The target is Peroxisomal protein 2 from Schizosaccharomyces pombe.

Target sequence: MTHNTMLQRFNGLLEPTHLYIVSVVAYSACNRPDKISGIAKEAMEHVGPSIYPKLREALVKSSPLVGFPRTINSLREMTTNIPPPFPDEFARAADADIDTGKRGKIYFEKTYGKVTQRVLRSMQSSSLDLANIALDYAYGKVLSFNEVVSPLETSLMIIAALVPQDVNPQLRGHLKGALNHGATKEQVMSARNIALEISKECGIQFKGDIETL

Starting antibody Fv, with heavy (HC) and light (LC) chains each numbered sequentially: VH: EVQLVQSGAEVKKPGSSVKVSCKASGGTFSSYAISWVRQAPGQGLEWMGVIIPIFGTANYAQKFQGRVTITADESTSTAYMELSSLRSEDTAVYYCARDYLWGEDAFDIWGQGTLVTVSS VL: NFMLTQPHSVSESPGKTVTISCTRSSGSIDSNYVQWYQQRPGSAPTTVIYEDNQRPSGVPDRFSGSIDSSSNSASLTISGLKTEDEADYYCQSYDSSNYHVVFGGGTKLTVL

Modelled complex:
């Protein structure tokens, strides 16, 4: 009996590259690393081997949101079951020569726009250290590196990582932030709806309705 | 459809306290900020404070600091505003209003208002 | 905190256009979103403009919001005035350094 492909299951909601990025990250956030290799195989068959480093980078970029344990297991599933078609490299090697803290701040400000200071103050009210770690590490070193996974693709990946976690406050910011990074309303809502459908398949229970635009 | 339903009108004596409730029906508070805004007869809207229920943090306008306490009960989706040491000038309609967390949008939903009358 | 200053009252005839100003006393009007609320007598306020210039579902397109950086102000414009538009109108913004909400003083709109 033939299972539906991700492309068939979510026909026409996102272009294939975006669909596969959203799908692998959503399953990773659901702690379903066993799903990753099947999706990566489908992606390589449909798009070609060039998508493999994009999927790997999307999972790496998801790590501040999903957490290292789930990210490690998801990357291991992909690399163990699908030999990488290209040698791995330190994608961020050139970052040693730039101010990633400044890059992260600019990226954070573009994501949140006019509510940037309110978001920053909200984090600072709970922990000054957390606010600095979010800016310097999550935004500076991870999310604002866009040479492999673009700002638009990163925003869709963030949505896919957040929906399964039932974190409407952060999700709301990133739904609107995706528009600021060039996603259309349709792309944002598709990413959210795909991640929500994957979450339901994985048995994720939500406290209430998941945020929308 | 989410609605904010407030407790009924109250008549209070000077020096006492009042506690007004605000219950979300058809939704929860967990992803929202809840503000309290009052309006004395013939006057404008005056912001009193806000609670962010998921974090349990409240912030108050300086004018009300020390007299107002805003709380929330996530299990019942109800926010509360308590104003102590009541004076006649505290006679007003008290509104709760829902805002998205981070304050990005308007107060998208307002409660119906609760009249508090402070008289001897 | 900053203040938001509105005219106390404005009036205009049915079918005409009115503009209600909202001037920020310190810091830039562009730093935070501006909202507009309509309040009819005896009723709770309702949102007519959010995020500077967005209309909620159900608000007619004759309501519009704008920002003027040079005068450090926001404006609510109501075209094609109807008698049902007679209400008090409040602007509102945020002081994000303190998590505070700031309301303008309100404007009574009379449709003559």
């Amino acid at each position: 009996m033939t299972h539906n492909t991700m492309l068939q299951r979510f026909n026409g909601l996102l272009e294939p590259t975006h669909l596969y990025i959203v799908s692998v990250v959503a399953y990773s956030a659901c702690n379903r690393p066993d799903k990753i290799s099947g999706i990566a195989k489908e992606a390589m068959e449909h798009v070609g081997p060039s998508i493999y480093p994009k999927l790997r980078e999307a999972l790496v970029k998801s790590s501040p949101l999903v957490g290292f344990p789930r990210t490690i297991n998801s990357l291991r599933e992909m690399t163990t079951n699908i030999p990488p078609p290209f040698p791995d490299e330190f994608a961020r090697a050139a970052d040693a020569d730039i101010d990633t803290g400044k890059r992260g701040k600019i990226y954070f400000e573009k994501t949140y726009g006019k509510v940037t200071q309110r978001v920053l103050r909200s984090m600072q009210s709970s922990s000054l250290d957390l606010a600095n770690i979010a800016l310097d590490y999550a935004y500076g070193k991870v999310l604002s590196f866009n040479e492999v996974v673009s700002p638009l693709e990163t925003s869709l990946m963030i949505i896919a990582a957040l929906v399964p976690q039932d974190v409407n406050p952060q999700l709301r910011g990133h739904l609107k932030g995706a528009l600021n990074h060039g996603a259309t309303k349709e792309q944002v809502m598709s990413a959210r709806n795909i991640a929500l459908e994957i979450s339901k398949e994985c048995g994720i229970q939500f406290k209430g309705d998941i945020e929308t635009l | 459809e989410v609605q904010l339903v407030q407790s009924g009108a109250e008549v209070k004596k000077p020096g006492s306290s009042v506690k007004v409730s605000c219950k979300a029906s058809g939704g929860t508070f967990s992803s929202y900020a809840i503000s309290w805004v009052r309006q004395a007869p013939g006057q404008g809207l005056e912001w009193m404070g806000v609670i962010i229920p998921i974090f349990g943090t409240a912030n108050y306008a300086q004018k009300f600091q020390g007299r107002v306490t805003i709380t929330a009960d996530e299990s019942t989706s109800t926010a509360y505003m308590e104003l102590s040491s009541l004076r006649s000038e505290d006679t007003a309609v008290y509104y709760c209003a829902r805002d998205y967390l981070w304050g990005e949008d308007a107060f998208d939903i307002w409660g119906q208002g609760t009249l508090v009358t402070v008289s001897s | 905190n900053f203040m938001l200053t509105q005219p106390h009252s404005v009036s205009e005839s049915p079918g005409k256009t009115v503009t209600i100003s909202c001037t920020r006393s310190s810091g830039s009007i562009d730093s935070n979103y501006v909202q507009w609320y309509q309040q009819r007598p005896g009723s709770a306020p309702t949102t007519v403009i959010y995020e500077d210039n967005q209309r909620p579902s159900g608000v007619p397109d004759r309501f519009s919001g704008s920002i003027d950086s040079s005068s450090n102000s926001a404006s609510l414009t109501i075209s094609g005035l109807k008698t049902e538009d007679e209400a008090d109108y409040y602007c509102q913004s945020y002081d994000s350094s303190n998590y505070h909400v700031v309301f303008g003083g309100g404007t009574k709109l009379t449709v003559l």

All structures and binding effects described here are computed and would need confirmation by experiment.

## Trial 1

HC Ser31Ile + HC Tyr100Glu + LC Asp30Trp alters three loops of the starting design, which has no reliable placement on the target. In terms of predicted binding, the combination is neither a gain nor a loss. The variant also fails to settle into a defined complex, leaving no contacts to interpret, and the starting design remains the parent sequence.

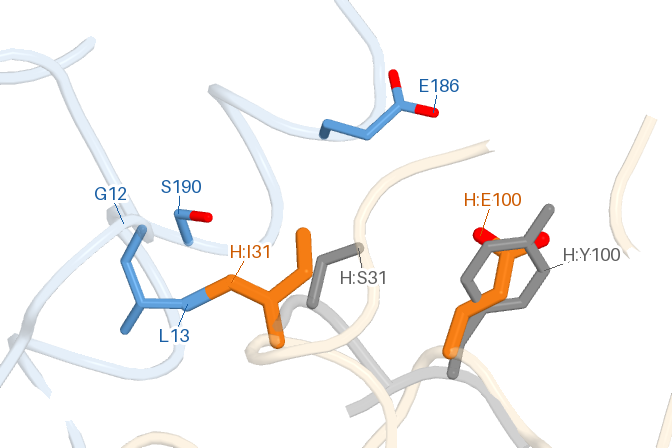
HC Ser31Ile + HC Tyr100Glu near target Gly12, Leu13, Glu186 and Ser190, with the old binder overlaid on the new pose (old side chains gray, new ones orange, target residues blue). Dashes in these pictures mark polar contacts in a single prediction; only those that persist from model to model count as bonds in the text.

## Trial 2

HC Tyr100Leu + HC Leu101Trp + HC Trp102Phe rearranges the bulky side chains of CDR-H3, none of which has a defined contact. The variant is predicted to be strongly affinity-enhancing and becomes the parent sequence.

HC Leu100 now rests against target Arg172, HC Trp101 against target Ser122 and Pro169, and HC Phe102 against target Tyr112, Val119 and Pro169. The reshaped loop probably fits a partly nonpolar patch formed by the target's helices, although no single replacement can be credited.

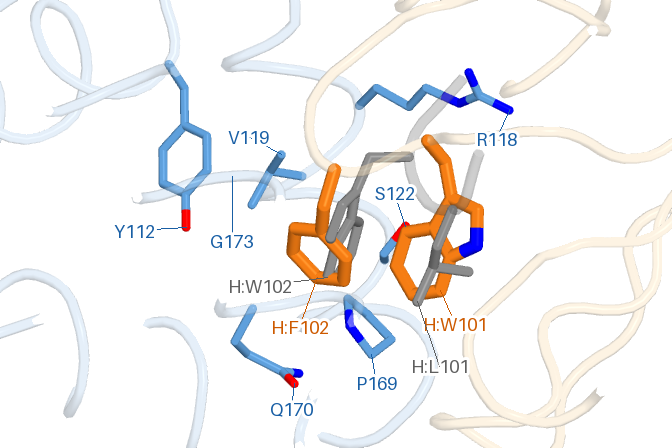
HC Leu101Trp + HC Trp102Phe with target Tyr112, Arg118, Val119, Ser122 and Pro169.

## Trial 3

HC Val50Glu + HC Asn59Asp places acids at two CDR-H2 positions that lack stable target contacts. In the model, the binder holds the target about as firmly as before, and the parent sequence stays.

HC Asp59 forms a salt bridge with target Arg121, HC Glu50 grazes target Arg118, and HC Glu104 gains bridges to target Arg172 and Lys176. Losses elsewhere, including hydrogen bonds to target Arg121 and Arg172, may offset these gains.

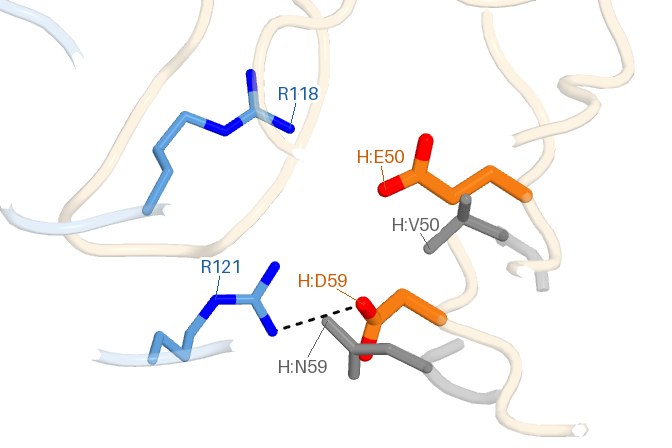
HC Val50Glu + HC Asn59Asp with target Arg118 and Arg121.

## Trial 4

LC Asp52Tyr replaces a CDR-L2 acid that forms a salt bridge with target Lys114. For predicted binding, this is a large step backward from the parent sequence, and it is discarded. The binder can no longer be placed with confidence. The charge pair is probably an important anchor, though the bulk of tyrosine may also interfere.

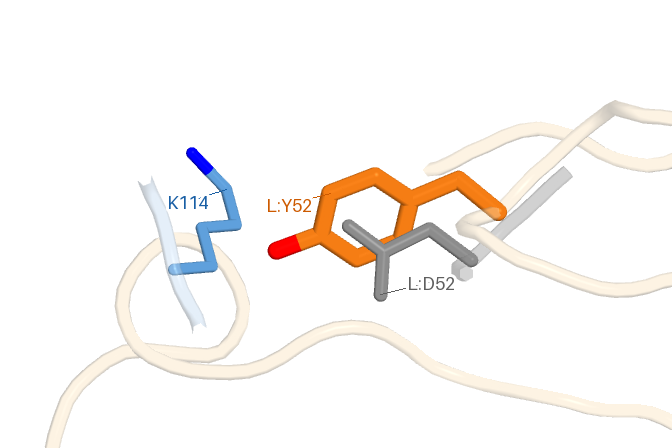
LC Asp52Tyr with target Lys114.

## Trial 5

LC Ser31Asp changes a CDR-L1 residue that only brushes target Lys114. The variant is computed to be roughly affinity-preserving and is not kept. The aspartate remains peripheral and forms no salt bridge, which may explain the lack of benefit. CDR-H3 contacts shift in both directions.

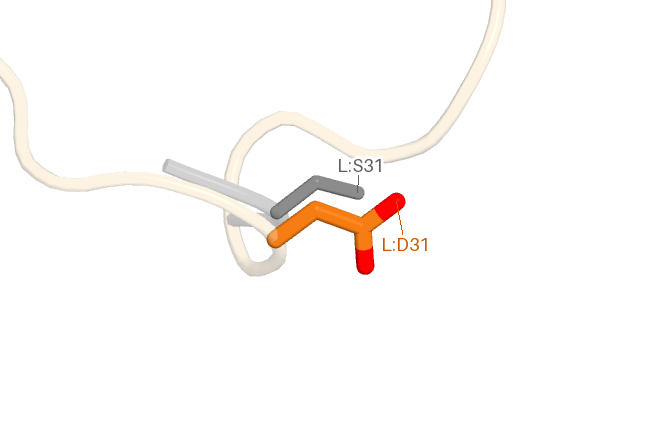
LC Ser31Asp, with no target residue near enough to draw.

## Trial 6

HC Thr28Arg + HC Ser31Asp + LC Val101Trp spans CDR-H1 and CDR-L3. HC Thr28 skims target Lys207 and Gly208, HC Ser31 meets target Pro169 and has a backbone hydrogen bond to target Arg172, and LC Val101 has no lasting contact. With these replacements, the binder is predicted to hold the target far more firmly, and it becomes the parent sequence.

HC Arg28 forms a salt bridge with target Asp166, lies along target Lys207 and Gly208, and hydrogen-bonds to the backbone of target Asp209. HC Asp31 keeps the serine's contacts and adds a hydrogen bond to target Asn168, while LC Trp101 packs against target Arg118. Longer reach and complementary polarity probably help, but the individual contributions are unresolved.

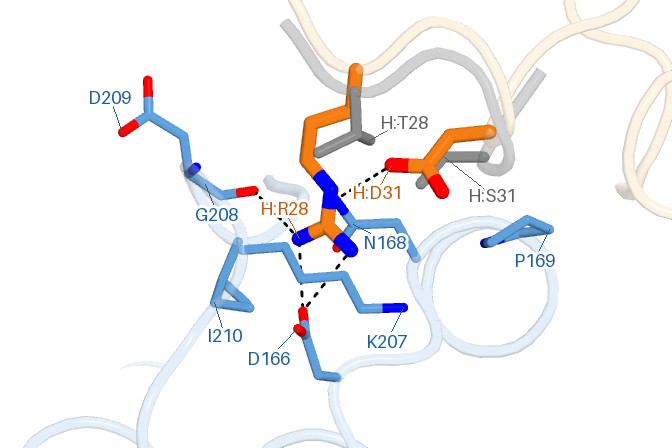
HC Thr28Arg + HC Ser31Asp with target Asp166, Asn168, Pro169 and Lys207 to Ile210.

## Trial 7

LC Asn32Val replaces a CDR-L1 amide in marginal contact with target Lys114. Modelled binding shows no real gain or loss, so the parent sequence stands. Valine is just as marginal, suggesting that the amide contributes little.

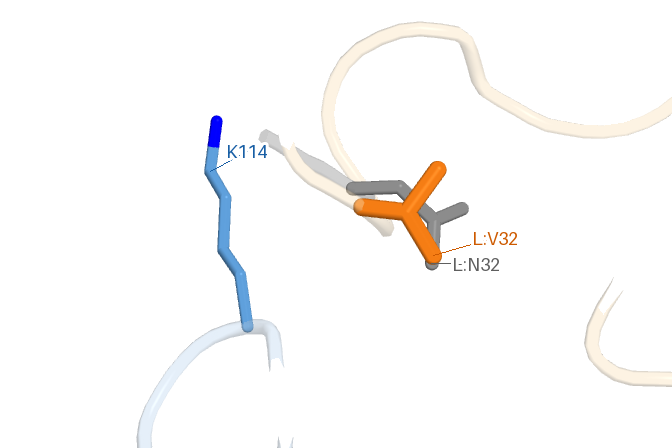
LC Asn32Val with target Lys114.

## Trial 8

HC Phe102Trp + HC Ile109Tyr + LC Ser31Asp alters CDR-H3 and CDR-L1. HC Phe102 contacts target Val119, Pro169, Gln170 and Arg172, HC Ile109 has no stable partner, and LC Ser31 grazes target Lys114. The variant is predicted to be about affinity-preserving and is not adopted.

HC Trp102 adds a hydrogen bond to target Tyr112 and packing with target Ser122 and Met123, while the other two positions gain nothing. Contacts lost by HC Arg28, HC Asp31 and HC Trp101 may cancel the benefit. Either aromatic residue appears acceptable at HC 102 in this background.

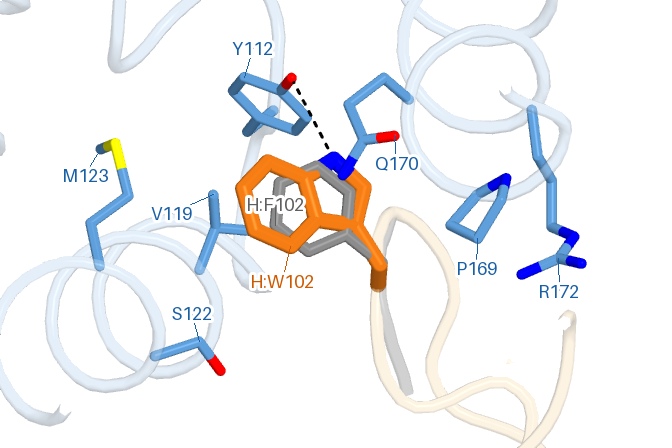
HC Phe102Trp with target Tyr112, Val119, Ser122, Met123, Pro169, Gln170 and Arg172.

## Trial 9

HC Ala106Tyr enlarges a CDR-H3 residue with no persistent target contact. The binder is expected to hold the target about as firmly, and the parent sequence is retained. Tyrosine finds no partner either, so its ring apparently adds no useful surface.

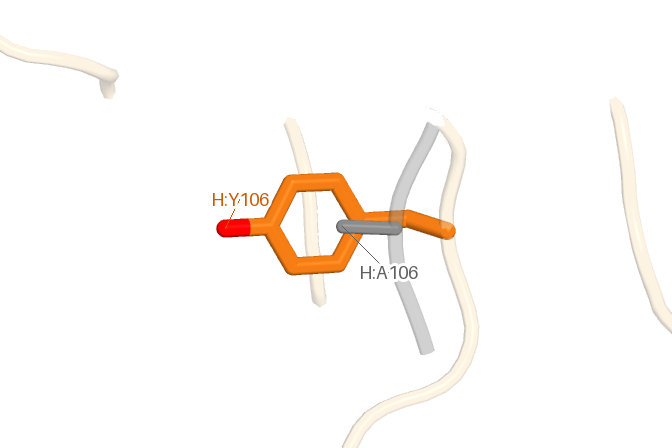
HC Ala106Tyr, with no target residue within drawing range.

## Trial 10

HC Trp101Tyr + HC Glu104Tyr + LC Tyr99His changes both CDR3 loops. HC Trp101 packs against target Ser122 and LC Tyr99 against target Arg121, while HC Glu104 lightly touches target Val115, Arg118, Arg172 and Lys176. In terms of predicted binding, the combination is an improvement over the parent sequence and is carried forward.

HC Tyr104 lies against target Arg172 and Lys176 and makes a backbone hydrogen bond to target Arg118. The HC Gly103 backbone also bonds to target Lys176. HC Tyr101 makes only glancing contacts, and LC His99 disengages. Aromatic packing on long basic side chains is a plausible source of the gain, although HC Glu104Tyr is not tested alone.

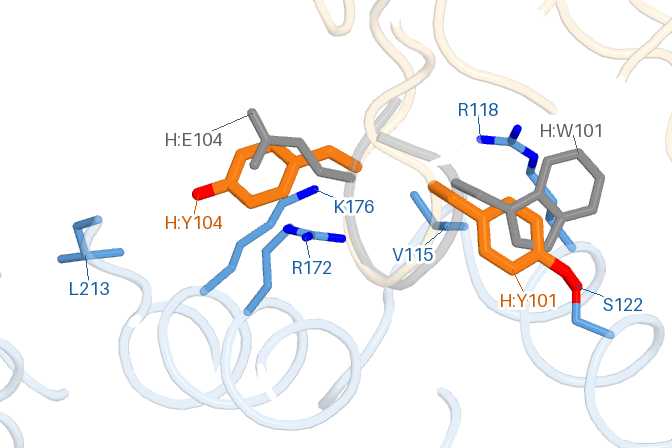
HC Trp101Tyr + HC Glu104Tyr with target Val115, Arg118, Ser122, Arg172 and Lys176.

## Trial 11

LC Ser31Asp recurs in the new parent sequence, where the serine still just reaches target Lys114. The variant is modelled as essentially affinity-preserving and is set aside. Aspartate again fails to pair with the lysine, and new CDR-H2 contacts with target Ser125 and Ser126 bring no evident advantage.

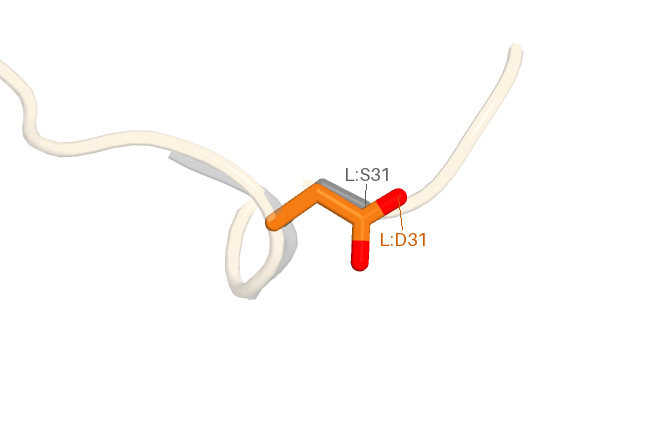
LC Ser31Asp, with no target residue close enough to show.

## Trial 12

LC Tyr33Glu replaces a CDR-L1 ring that rests on target Lys114 and Val115. The binder is predicted to hold the target less firmly, and the replacement is dropped.

Glutamate still touches target Lys114 and gains a salt bridge with target Lys176. However, packing on target Val115 disappears, as does the hydrogen bond from HC Tyr104 to target Arg118. The ring's packing seems to be worth more than the added charge pair.

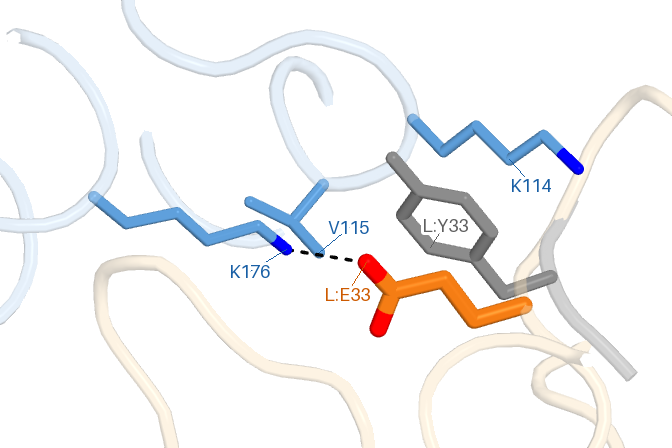
LC Tyr33Glu with target Lys114, Val115 and Lys176.

## Trial 13

HC Phe55Gly + HC Thr57Ala + HC Asp105Gln affects CDR-H2 and CDR-H3. HC Phe55 packs against target Ser122, HC Thr57 brushes target Ser125, and HC Asp105 touches target Val115 while forming a salt bridge with target Arg118. In computed binding, this is a step backward from the parent sequence, which is kept.

Both shortened residues lose contact. HC Gln105 stays against target Val115 but lacks the salt bridge, and the backbone hydrogen bonds of HC Gly103 and HC Tyr104 are lost, though other contacts form. Reduced packing, the missing charge or both could be responsible.

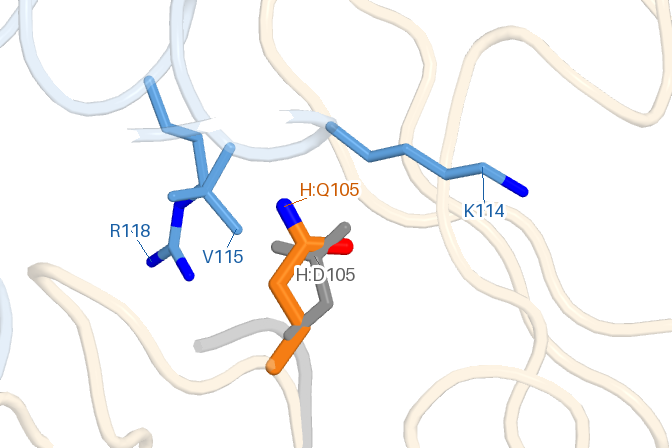
HC Asp105Gln with target Lys114, Val115 and Arg118.

## Trial 14

LC Asp30Ala changes a CDR-L1 residue whose backbone hydrogen-bonds to target Lys114. The variant is predicted to be broadly affinity-preserving and is not taken forward. Alanine makes the same backbone bond, so the acidic side chain appears dispensable.

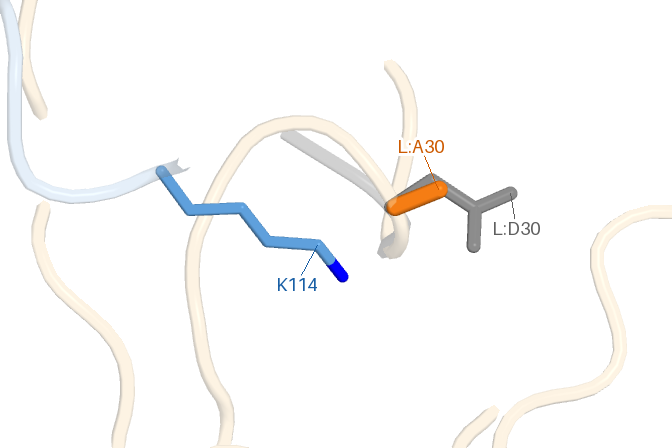
LC Asp30Ala with target Lys114.

## Final design and target preferences

The best design is that of trial 10, with a confidently modelled interface and far better predicted binding than the starting design. It carries HC Thr28Arg + HC Ser31Asp + HC Tyr100Leu + HC Leu101Tyr + HC Trp102Phe + HC Glu104Tyr + LC Val101Trp.

Final sequence: VH: EVQLVQSGAEVKKPGSSVKVSCKASGGRFSDYAISWVRQAPGQGLEWMGVIIPIFGTANYAQKFQGRVTITADESTSTAYMELSSLRSEDTAVYYCARDLYFGYDAFDIWGQGTLVTVSS VL: NFMLTQPHSVSESPGKTVTISCTRSSGSIDSNYVQWYQQRPGSAPTTVIYEDNQRPSGVPDRFSGSIDSSSNSASLTISGLKTEDEADYYCQSYDSSNHHWVFGGGTKLTVL

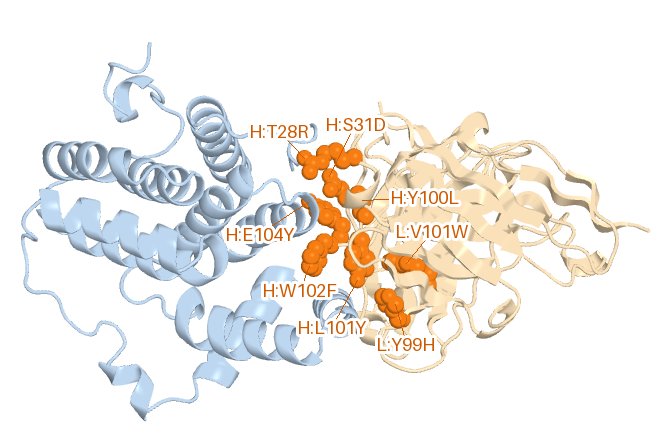
The final complex, with the target pale blue, the binder pale orange and side chains that differ from the start as orange spheres.

The predictions favor aromatic packing on the target's helices: phenylalanine or tryptophan at HC 102 against target Val119 and Pro169, HC Tyr104 against target Arg172 and Lys176, LC Trp101 against target Arg118, and LC Tyr33 against target Val115.

Around these rings they favor matched charges. LC Asp52 pairs with target Lys114, LC Glu51 with target Lys176, HC Asp99 and HC Asp105 with target Arg118, and HC Arg28 with target Asp166, while HC Asp31 hydrogen-bonds to target Asn168. Among these rings and charges, only LC Asp52 and LC Tyr33 are supported by single replacements; the rest are inferred from grouped replacements or modelled contacts.

The predictions disfavor trading the LC Asp52 acid for a ring, trading the LC Tyr33 ring for an acid, and trimming HC Phe55 and HC Thr57 while neutralizing HC Asp105. Added charge or bulk at peripheral positions such as LC 31 and HC 106 brings no expected benefit.